Mutating an antibody Fv against a fungal A/B barrel protein

A helix-borne glutamine sits in the middle of this site, with a phenylalanine beside it and charged residues around the rim. It belongs to a stress-response A/B barrel domain-containing protein from Serpula lacrymans var. lacrymans. Every structure and binding effect described here is computed, and none is measured.

Target: MTIHHIVLYKLLPEATEENLESIKNEVRLLGVKIPQIKEVKVGHSIFNPLGQGFDDGVIFVFDNEDDLNAYRVHEAHISYQQFSGPYLKDKLIFDIEVDD

Starting Fv: VH: DVQLQESGPSLVKPSQTLSLTCSVTGDSITSGFWSWIRKFPGNRLEYMGYVNYNGFTLYNPSLKSRISITRDTSKNQYYLDLNSVTTEDTATYYCANLAKGYWGQGTLVTVSA VL: DIVLTQSPATLSVTPGNSVSLSCRASQSIDLSLHWYQQKSHESPRLLIKYASSLESGIPSRFSGSGSGTDFTLSINSVETEDFGMYFCQQNFLGPPTFGGGTKLEIK

Folding the sequences together gives this model.
Amino acid sequence: MTIHHIVLYKLLPEATEENLESIKNEVRLLGVKIPQIKEVKVGHSIFNPLGQGFDDGVIFVFDNEDDLNAYRVHEAHISYQQFSGPYLKDKLIFDIEVDD
Amino acid sequence: DVQLQESGPSLVKPSQTLSLTCSVTGDSITSGFWSWIRKFPGNRLEYMGYVNYNGFTLYNPSLKSRISITRDTSKNQYYLDLNSVTTEDTATYYCANLAKGYWGQGTLVTVSA
Amino acid sequence: DIVLTQSPATLSVTPGNSVSLSCRASQSIDLSLHWYQQKSHESPRLLIKYASSLESGIPSRFSGSGSGTDFTLSINSVETEDFGMYFCQQNFLGPPTFGGGTKLEIK
Repeated sequence: MTIHHIVLYKLLPEATEENLESIKNEVRLLGVKIPQIKEVKVGHSIFNPLGQGFDDGVIFVFDNEDDLNAYRVHEAHISYQQFSGPYLKDKLIFDIEVDD
Repeated sequence: DVQLQESGPSLVKPSQTLSLTCSVTGDSITSGFWSWIRKFPGNRLEYMGYVNYNGFTLYNPSLKSRISITRDTSKNQYYLDLNSVTTEDTATYYCANLAKGYWGQGTLVTVSA
Repeated sequence: DIVLTQSPATLSVTPGNSVSLSCRASQSIDLSLHWYQQKSHESPRLLIKYASSLESGIPSRFSGSGSGTDFTLSINSVETEDFGMYFCQQNFLGPPTFGGGTKLEIK
């Protein structure tokens, strides 16, 4: 059983392609900085006509909810939110438990 | 232990540039995000902006082109320049790293003729 | 920008009693709400991270709860050192923003 922490985001009009790549790089670094993250999945949005206006997303995998909570309060995650928040118009966070 | 210390003038005349220095000891400014925050009379806090580990800056849109945050990694210092100040810029200015919970002591800057 | 509205503006309490302070966000900020204490002539001190995680070195009489738009800081058995200003802060979307504060004072 693992927890899949799904984060979708809408970029502000001011956000550039360079800003988006910086966000993705910071997300990859979270996977390195925070030992509780089992896996981070970062890619590129494909054509999403049913995506309700979300521009891109990322998936974090955790072994359990305690590890997810440790990630939430980790200083690297909070620093990342301070970095990324100003480029974002909206976020959707949806967590699921997966049988694996 | 990490310490942040603001320094600069306590009095600035209207239309001038307010310039402050944050000196950081115990941590490197090439690690994380280093911010300026001000507290107005009446206790309202305003986030002004940051400089990050790569030297990228981000500014609160309310300050637009008046604000500049720079750094000197060899001195482990970062700086605030706020142009064209008015009496409404009178505040206590803090340097901070919000994610780590570090704040300087704050320095009161008064803008008056 | 996300507006954080704190209430009450002032809360008078006798030491030994318990209190709750409210912070409301203008839109959902999930759990990305942090609480600070600021005593007179001091810098802010981080109390609670991510709605409910107590910062190291902070007394266990402090606790946080809530999610989405409604958040609460609770202080069980207020001590004399607890009087001062309390601010909430969000970093979910846009620039970080702060609430207007609640002054906790002796009754």

Numbering is sequential along each chain. Antibody residues are marked HC (heavy chain) or LC (light chain), and unmarked residues, such as that glutamine, Q82, are the target's. Each mutant is made from the parent, the best design so far, and compared with it.

We begin with HC F33H, HC Y53W and LC L93G. HC F33 lies against S79, Q82 and F83, HC Y53 hydrogen-bonds to E26, and LC L93 rests on L88, D90 and K91. The combination is predicted to be very damaging. No reliable binding mode emerges, though losing hydrophobic surface on both chains is a plausible cause.

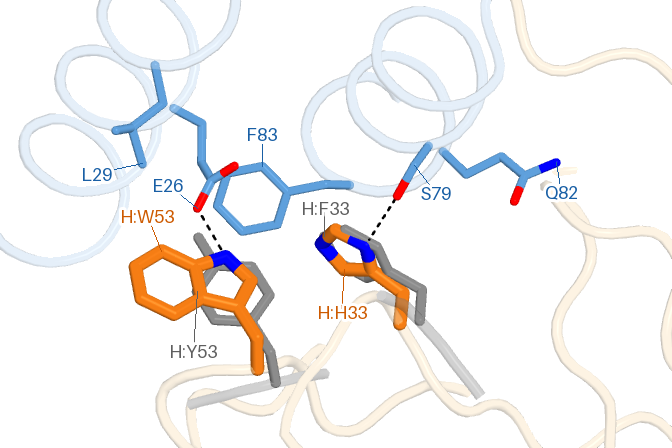
HC F33H and HC Y53W near E26, S79, Q82 and F83, with old side chains gray, new ones orange and target residues blue. Here and below, any dashes link polar atoms that lie close in one sampled model; the text goes by what most predictions agree on, which may be fewer bonds.

HC N52S changes a CDR-H2 residue that grazes F83, and LC P95K a CDR-L3 proline with no lasting target contact. The pair is predicted to be tolerated, with no real gain, so the parent stays. The serine is clear of the target and the lysine only brushes P86, suggesting that both positions are peripheral.

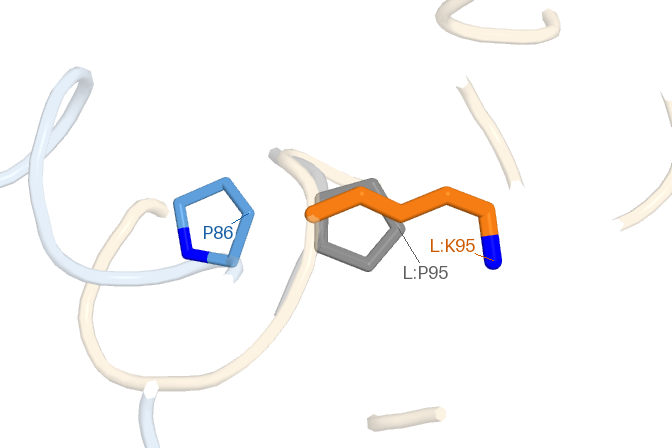
LC P95K beside P86.

HC Y53R replaces the partner of E26, while LC F92M replaces a ring that lies on K91 and whose backbone hydrogen-bonds to it. This mutant is inferior by the score. The arginine forms a salt bridge with E26 but comes close to K33, where repulsion may offset it. The methionine still touches K91, without the backbone bond.

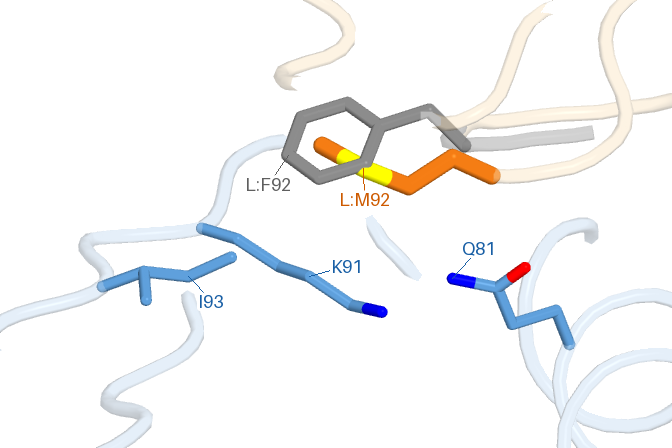
LC F92M with Q81, K91 and I93.

HC S35N and HC L98T both lie by Q82, which the serine hydrogen-bonds and the leucine just reaches. The mutant is expected to be a stronger binder and becomes the parent. The asparagine keeps the bond and the threonine remains marginal. An amide may pair better with glutamine, but the contacts do not explain the gain.

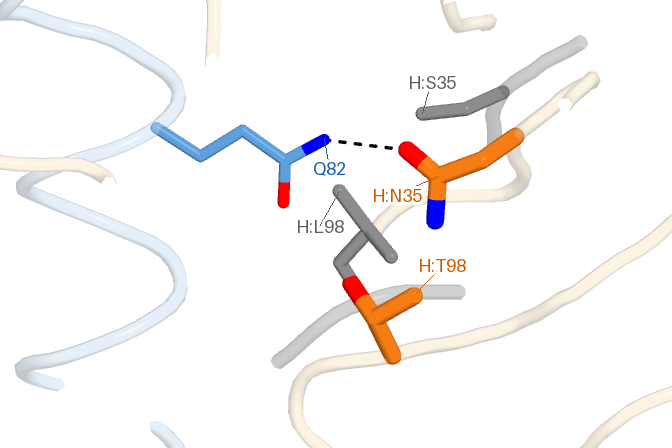
HC S35N and HC L98T around Q82.

HC Y50K and HC L58G alter CDR-H2, where the tyrosine covers Q82 and F83 and the leucine meets P86. The result is far inferior by the score, and the complex cannot be placed with confidence. Lysine and glycine probably cover this largely nonpolar stretch poorly.

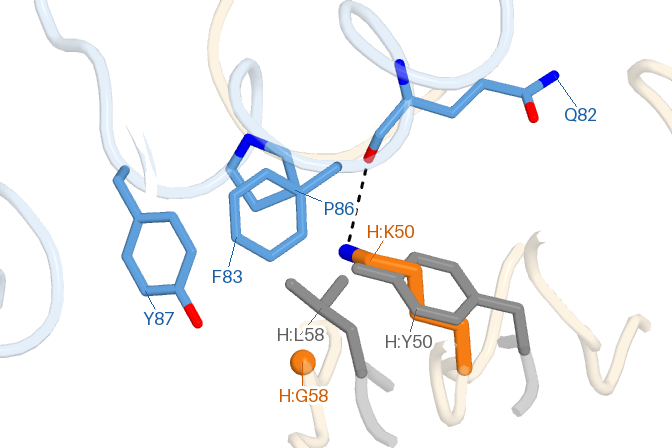
HC Y50K and HC L58G with Q82, F83, P86 and Y87.

Next come HC F33Y, at the ring against S79 and F83, HC Y50W, at the ring over Q82 and F83, and LC L93I, at the side chain on L88, D90 and K91. Together they are predicted to be advantageous, and all are carried forward. Each retains those contacts, while the tyrosine adds a hydrogen bond to E26 and the tryptophan one to the Q82 backbone. HC N35 and HC Y47 lose their bonds to Q82. Adding donors while preserving aromatic packing may be what helps, but credit cannot be divided.

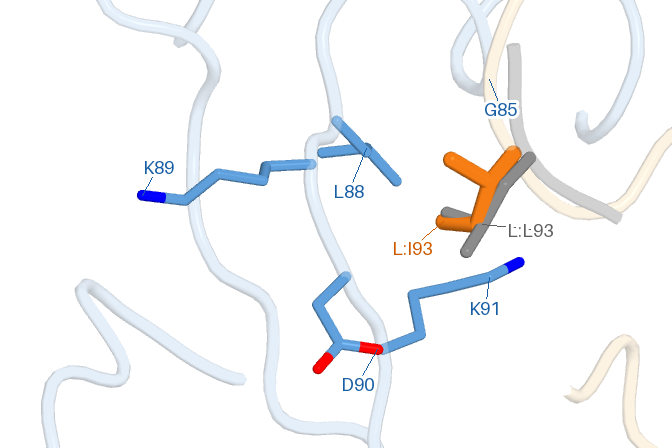
LC L93I with G85, L88, K89, D90 and K91.

HC T57S changes a residue away from the target, HC T98L reverts a threonine that by now hydrogen-bonds to Q82, and LC P96I replaces a proline at the fringe of Q82. The mutant is superior by the score and takes over as parent. The serine makes no steady contact, and the other two only skim Q82. However, HC Y33 now leans on Q82, and LC Y50 gains contact with I78 and a hydrogen bond to H77, so the benefit may be an indirect settling of the interface.

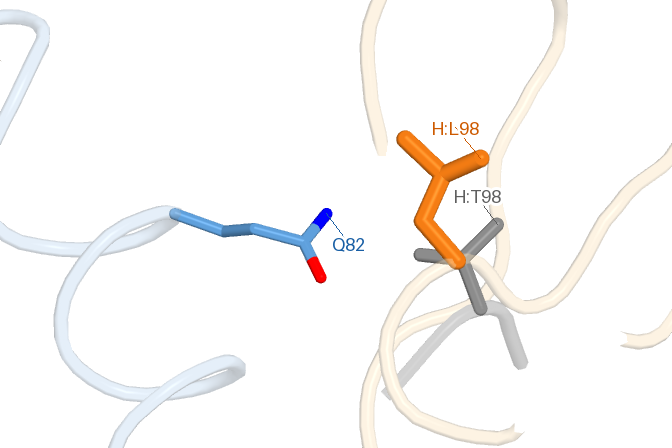
HC T98L next to Q82.

HC Y53I removes the hydroxyl bonded to E26, LC I93L alters the side chain on L88, D90 and K91, and LC G94V replaces a glycine paired backbone to backbone with G85. A much weaker binder is expected. The isoleucine loses the target, the leucine shifts to K89 and D90, and the valine touches G85 without bonding. HC W50 also loses its Q82 backbone bond and F83 contact, suggesting that the disturbance reaches the center.

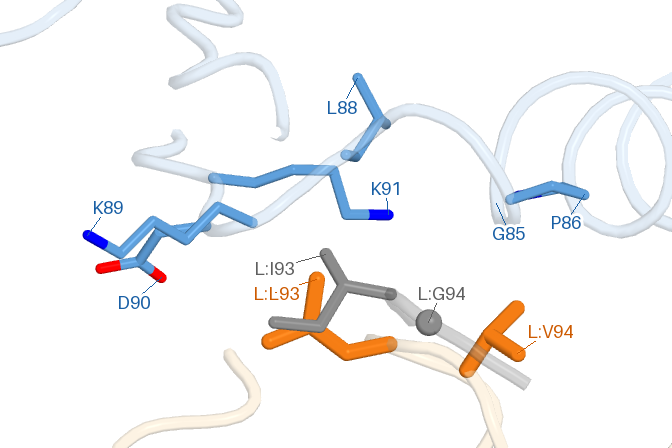
LC I93L and LC G94V along G85, P86 and L88 to K91.

HC A99K, LC S32G and LC I93T change, respectively, a methyl against I78, a hydroxyl bonded to Q81 and the isoleucine on L88, D90 and K91. They are predicted to be severely damaging. There is no dependable model to inspect, but lysine may be too long for the space beside I78.

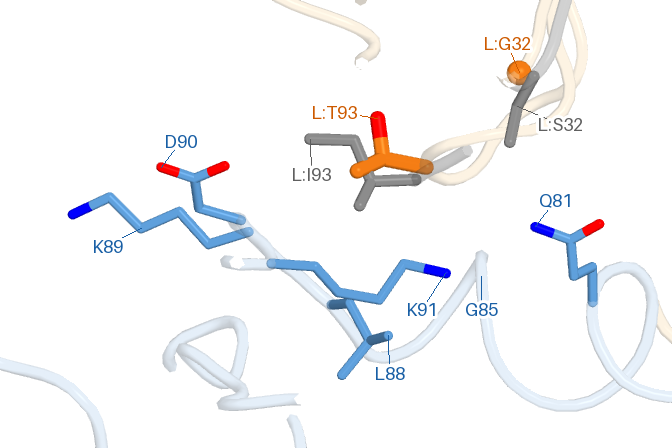
LC I93T and LC S32G near Q81, L88, D90 and K91, with the mutant laid onto the parent's pose.

HC W50H shrinks the ring that spans Q82 and F83, and LC D30L changes a CDR-L1 aspartate touching the target's I93. By the score, this is far inferior. The leucine keeps its contact, but histidine holds only F83, and LC Y50 loses its bonds to H77 and Q81. The smaller ring probably cannot bridge both helix residues.

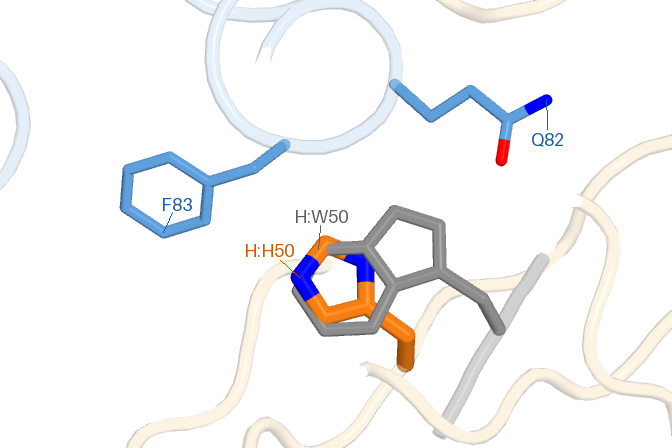
HC W50H facing Q82 and F83.

LC F92A and LC I93T trim neighboring CDR-L3 side chains, the first lying on K91 and the second on L88, D90 and K91. The mutant is expected to bind much more weakly. Alanine keeps only the backbone bond to K91, whereas threonine touches everything from L88 to K91. Those contacts apparently cannot replace the lost hydrophobic bulk.

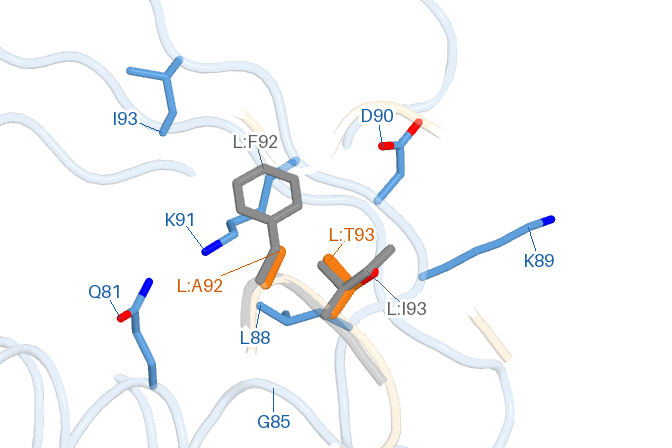
LC F92A and LC I93T with Q81, L88, D90, K91 and I93.

HC Y33F takes the hydroxyl from the ring on S79, Q82 and F83, HC A99N enlarges the residue against I78, and LC I93L swaps isomers over L88, D90 and K91. The set is predicted to be highly damaging. The asparagine bonds to S79, the leucine adds K89, and LC D30 gains a salt bridge with R72. Yet the phenylalanine retains only F83 and HC W50 lets go of Q82, central losses that seem to outweigh the gains.

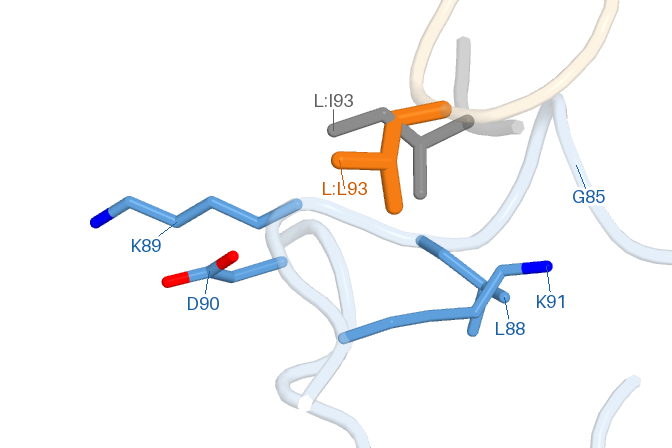
LC I93L against G85 and L88 to K91.

HC N35V removes an amide that is bonded to Q82 again in this parent, LC I93G strips the side chain from L88, D90 and K91, and LC I96Y puts a large ring at the edge of Q82. The outcome is far inferior by the score, with no trustworthy pose. A lost bond, a cavity or crowding could each be responsible.

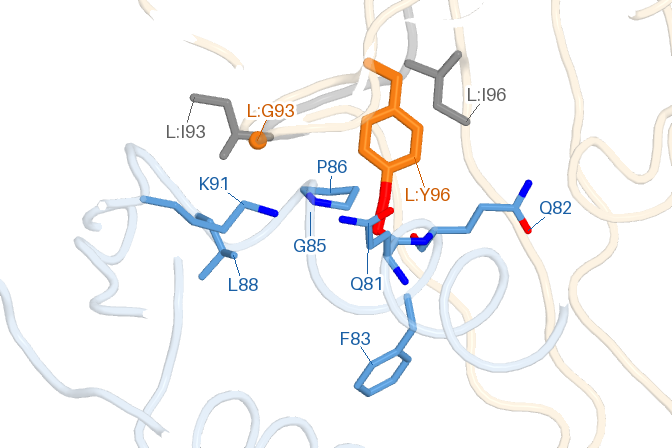
LC I93G and LC I96Y near Q81, Q82, L88 and K91.

LC I96Y, on the margin of Q82, is also combined with HC Y53W at the E26 partner and LC D30L beside the target's I93. This too is expected to be a far weaker binder, and its placement is uncertain. Crowding is conceivable, but each mutation also appears in another poor mutant, so none can be singled out.

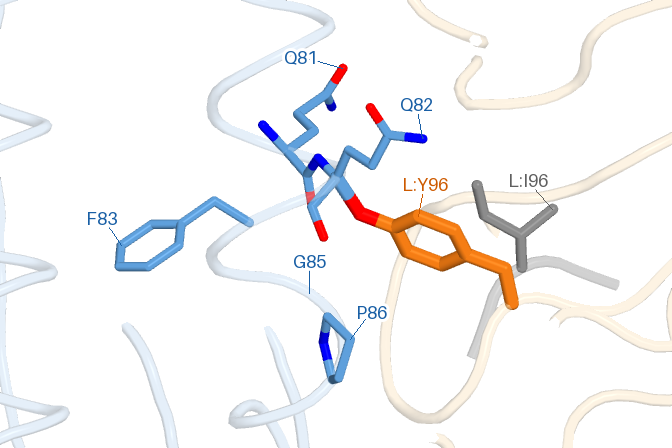
LC I96Y with Q81, Q82, F83, G85 and P86.

HC Y33S removes the ring on S79, Q82 and F83, HC L58K puts a charge against P86 and Y87, and LC F92W enlarges the ring on K91. The predicted damage is large. Tryptophan keeps K91 and adds the target's I93, but serine scarcely reaches the helix and lysine loses Y87. The missing HC ring is the likeliest cause.

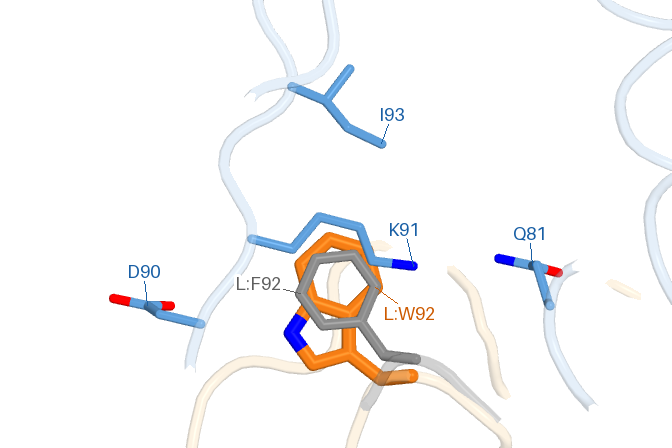
LC F92W with Q81, D90, K91 and I93.

HC L58F changes the leucine on P86 and Y87, LC S32V the serine bonded to Q81, and LC G94S the glycine bonded to G85. These are predicted to be tolerated, scoring about level with the parent, which is retained. Phenylalanine holds P86 alone, valine grazes Q81, and serine touches G85. Both hydrogen bonds are gone, so neither appears indispensable.

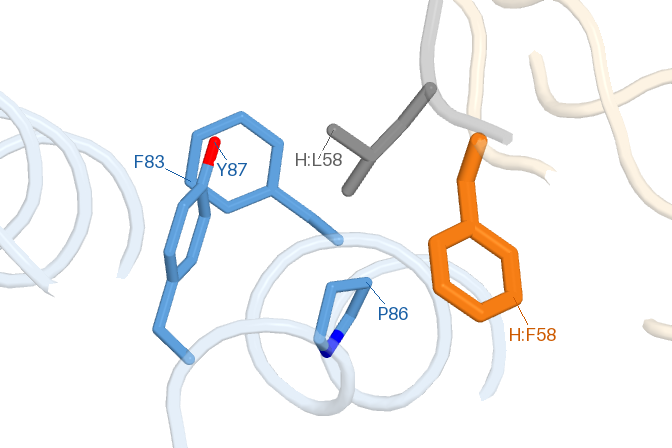
HC L58F by F83, P86 and Y87.

HC N35L replaces the amide bonded to Q82, HC K100H the lysine lying along E75, and LC I93K the isoleucine on L88, D90 and K91. Much weaker binding is expected, and no convincing complex forms in the model. Leucine cannot hydrogen-bond through its side chain, and the new lysine may be repelled by K89 and K91.

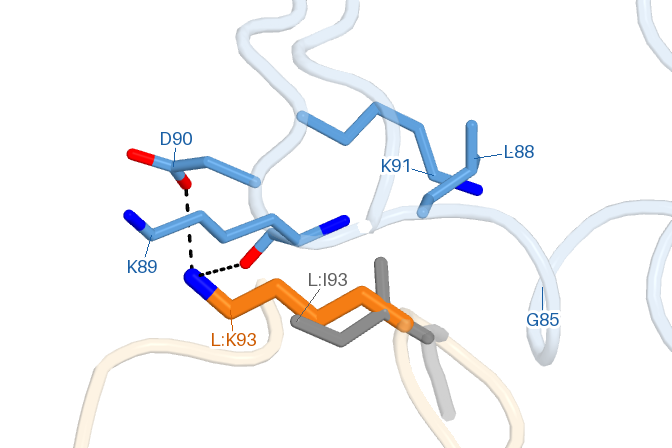
LC I93K among G85, L88, K89, D90 and K91.

HC W50E puts a carboxylate in place of the ring covering Q82 and F83, and HC L98Q makes a marginal neighbor of Q82 polar. The mutant is far inferior by the score. The glutamine gains a hydrogen bond to Q82, but the glutamate hardly meets either residue, and HC Y33 loses Q82. One added bond probably cannot make up for the ring.

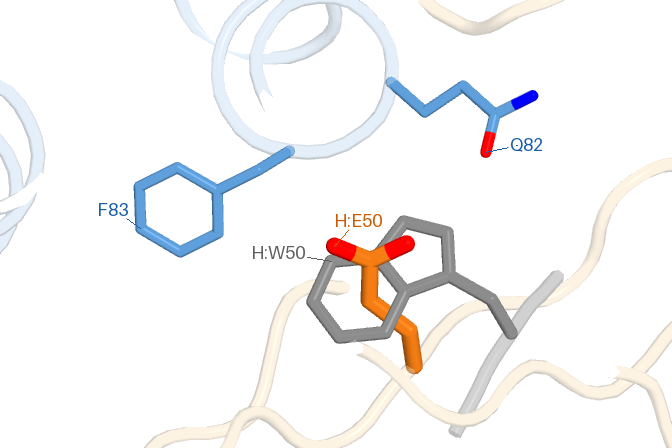
HC W50E opposite Q82 and F83.

The best design overall is the parent produced by the HC T57S, HC T98L and LC P96I mutant. It differs from the start by HC F33Y, HC S35N, HC Y50W, HC T57S, LC L93I and LC P96I. Its interface is confidently modelled, and it is expected to be a much stronger binder than the starting Fv.

Final Fv: VH: DVQLQESGPSLVKPSQTLSLTCSVTGDSITSGYWNWIRKFPGNRLEYMGWVNYNGFSLYNPSLKSRISITRDTSKNQYYLDLNSVTTEDTATYYCANLAKGYWGQGTLVTVSA VL: DIVLTQSPATLSVTPGNSVSLSCRASQSIDLSLHWYQQKSHESPRLLIKYASSLESGIPSRFSGSGSGTDFTLSINSVETEDFGMYFCQQNFIGPITFGGGTKLEIK

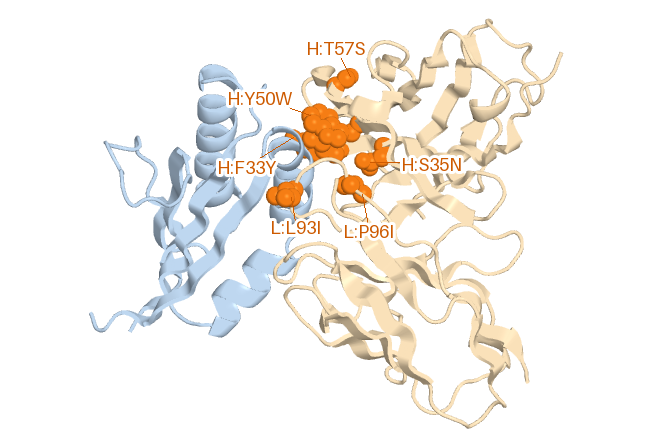
The final complex, with the target pale blue, the Fv pale orange and side chains that differ from the start as orange spheres.

Because the mutations always come in groups, the lessons are inferences. The predictions favor enclosing Q82 and F83 with large aromatics, HC Y33 and HC W50, supported by a hydrogen-bonding amide at HC 35. Around that center they favor tyrosine at HC 53 for E26, a small residue at HC 99 against I78 and a hydrophobe at HC 58 over P86. On the other chain, LC Y50 covers the helix from R72 to Q81, while a ring at LC 92 and isoleucine at LC 93 suit the surface formed by L88, D90 and K91. HC 52 and LC 95 seem permissive, and LC 32 and LC 94 accept some changes. The predictions argue against small or charged residues at HC 33, HC 50 and LC 93, aliphatic residues at HC 35, tyrosine at LC 96, and trading central packing for an extra hydrogen bond or salt bridge.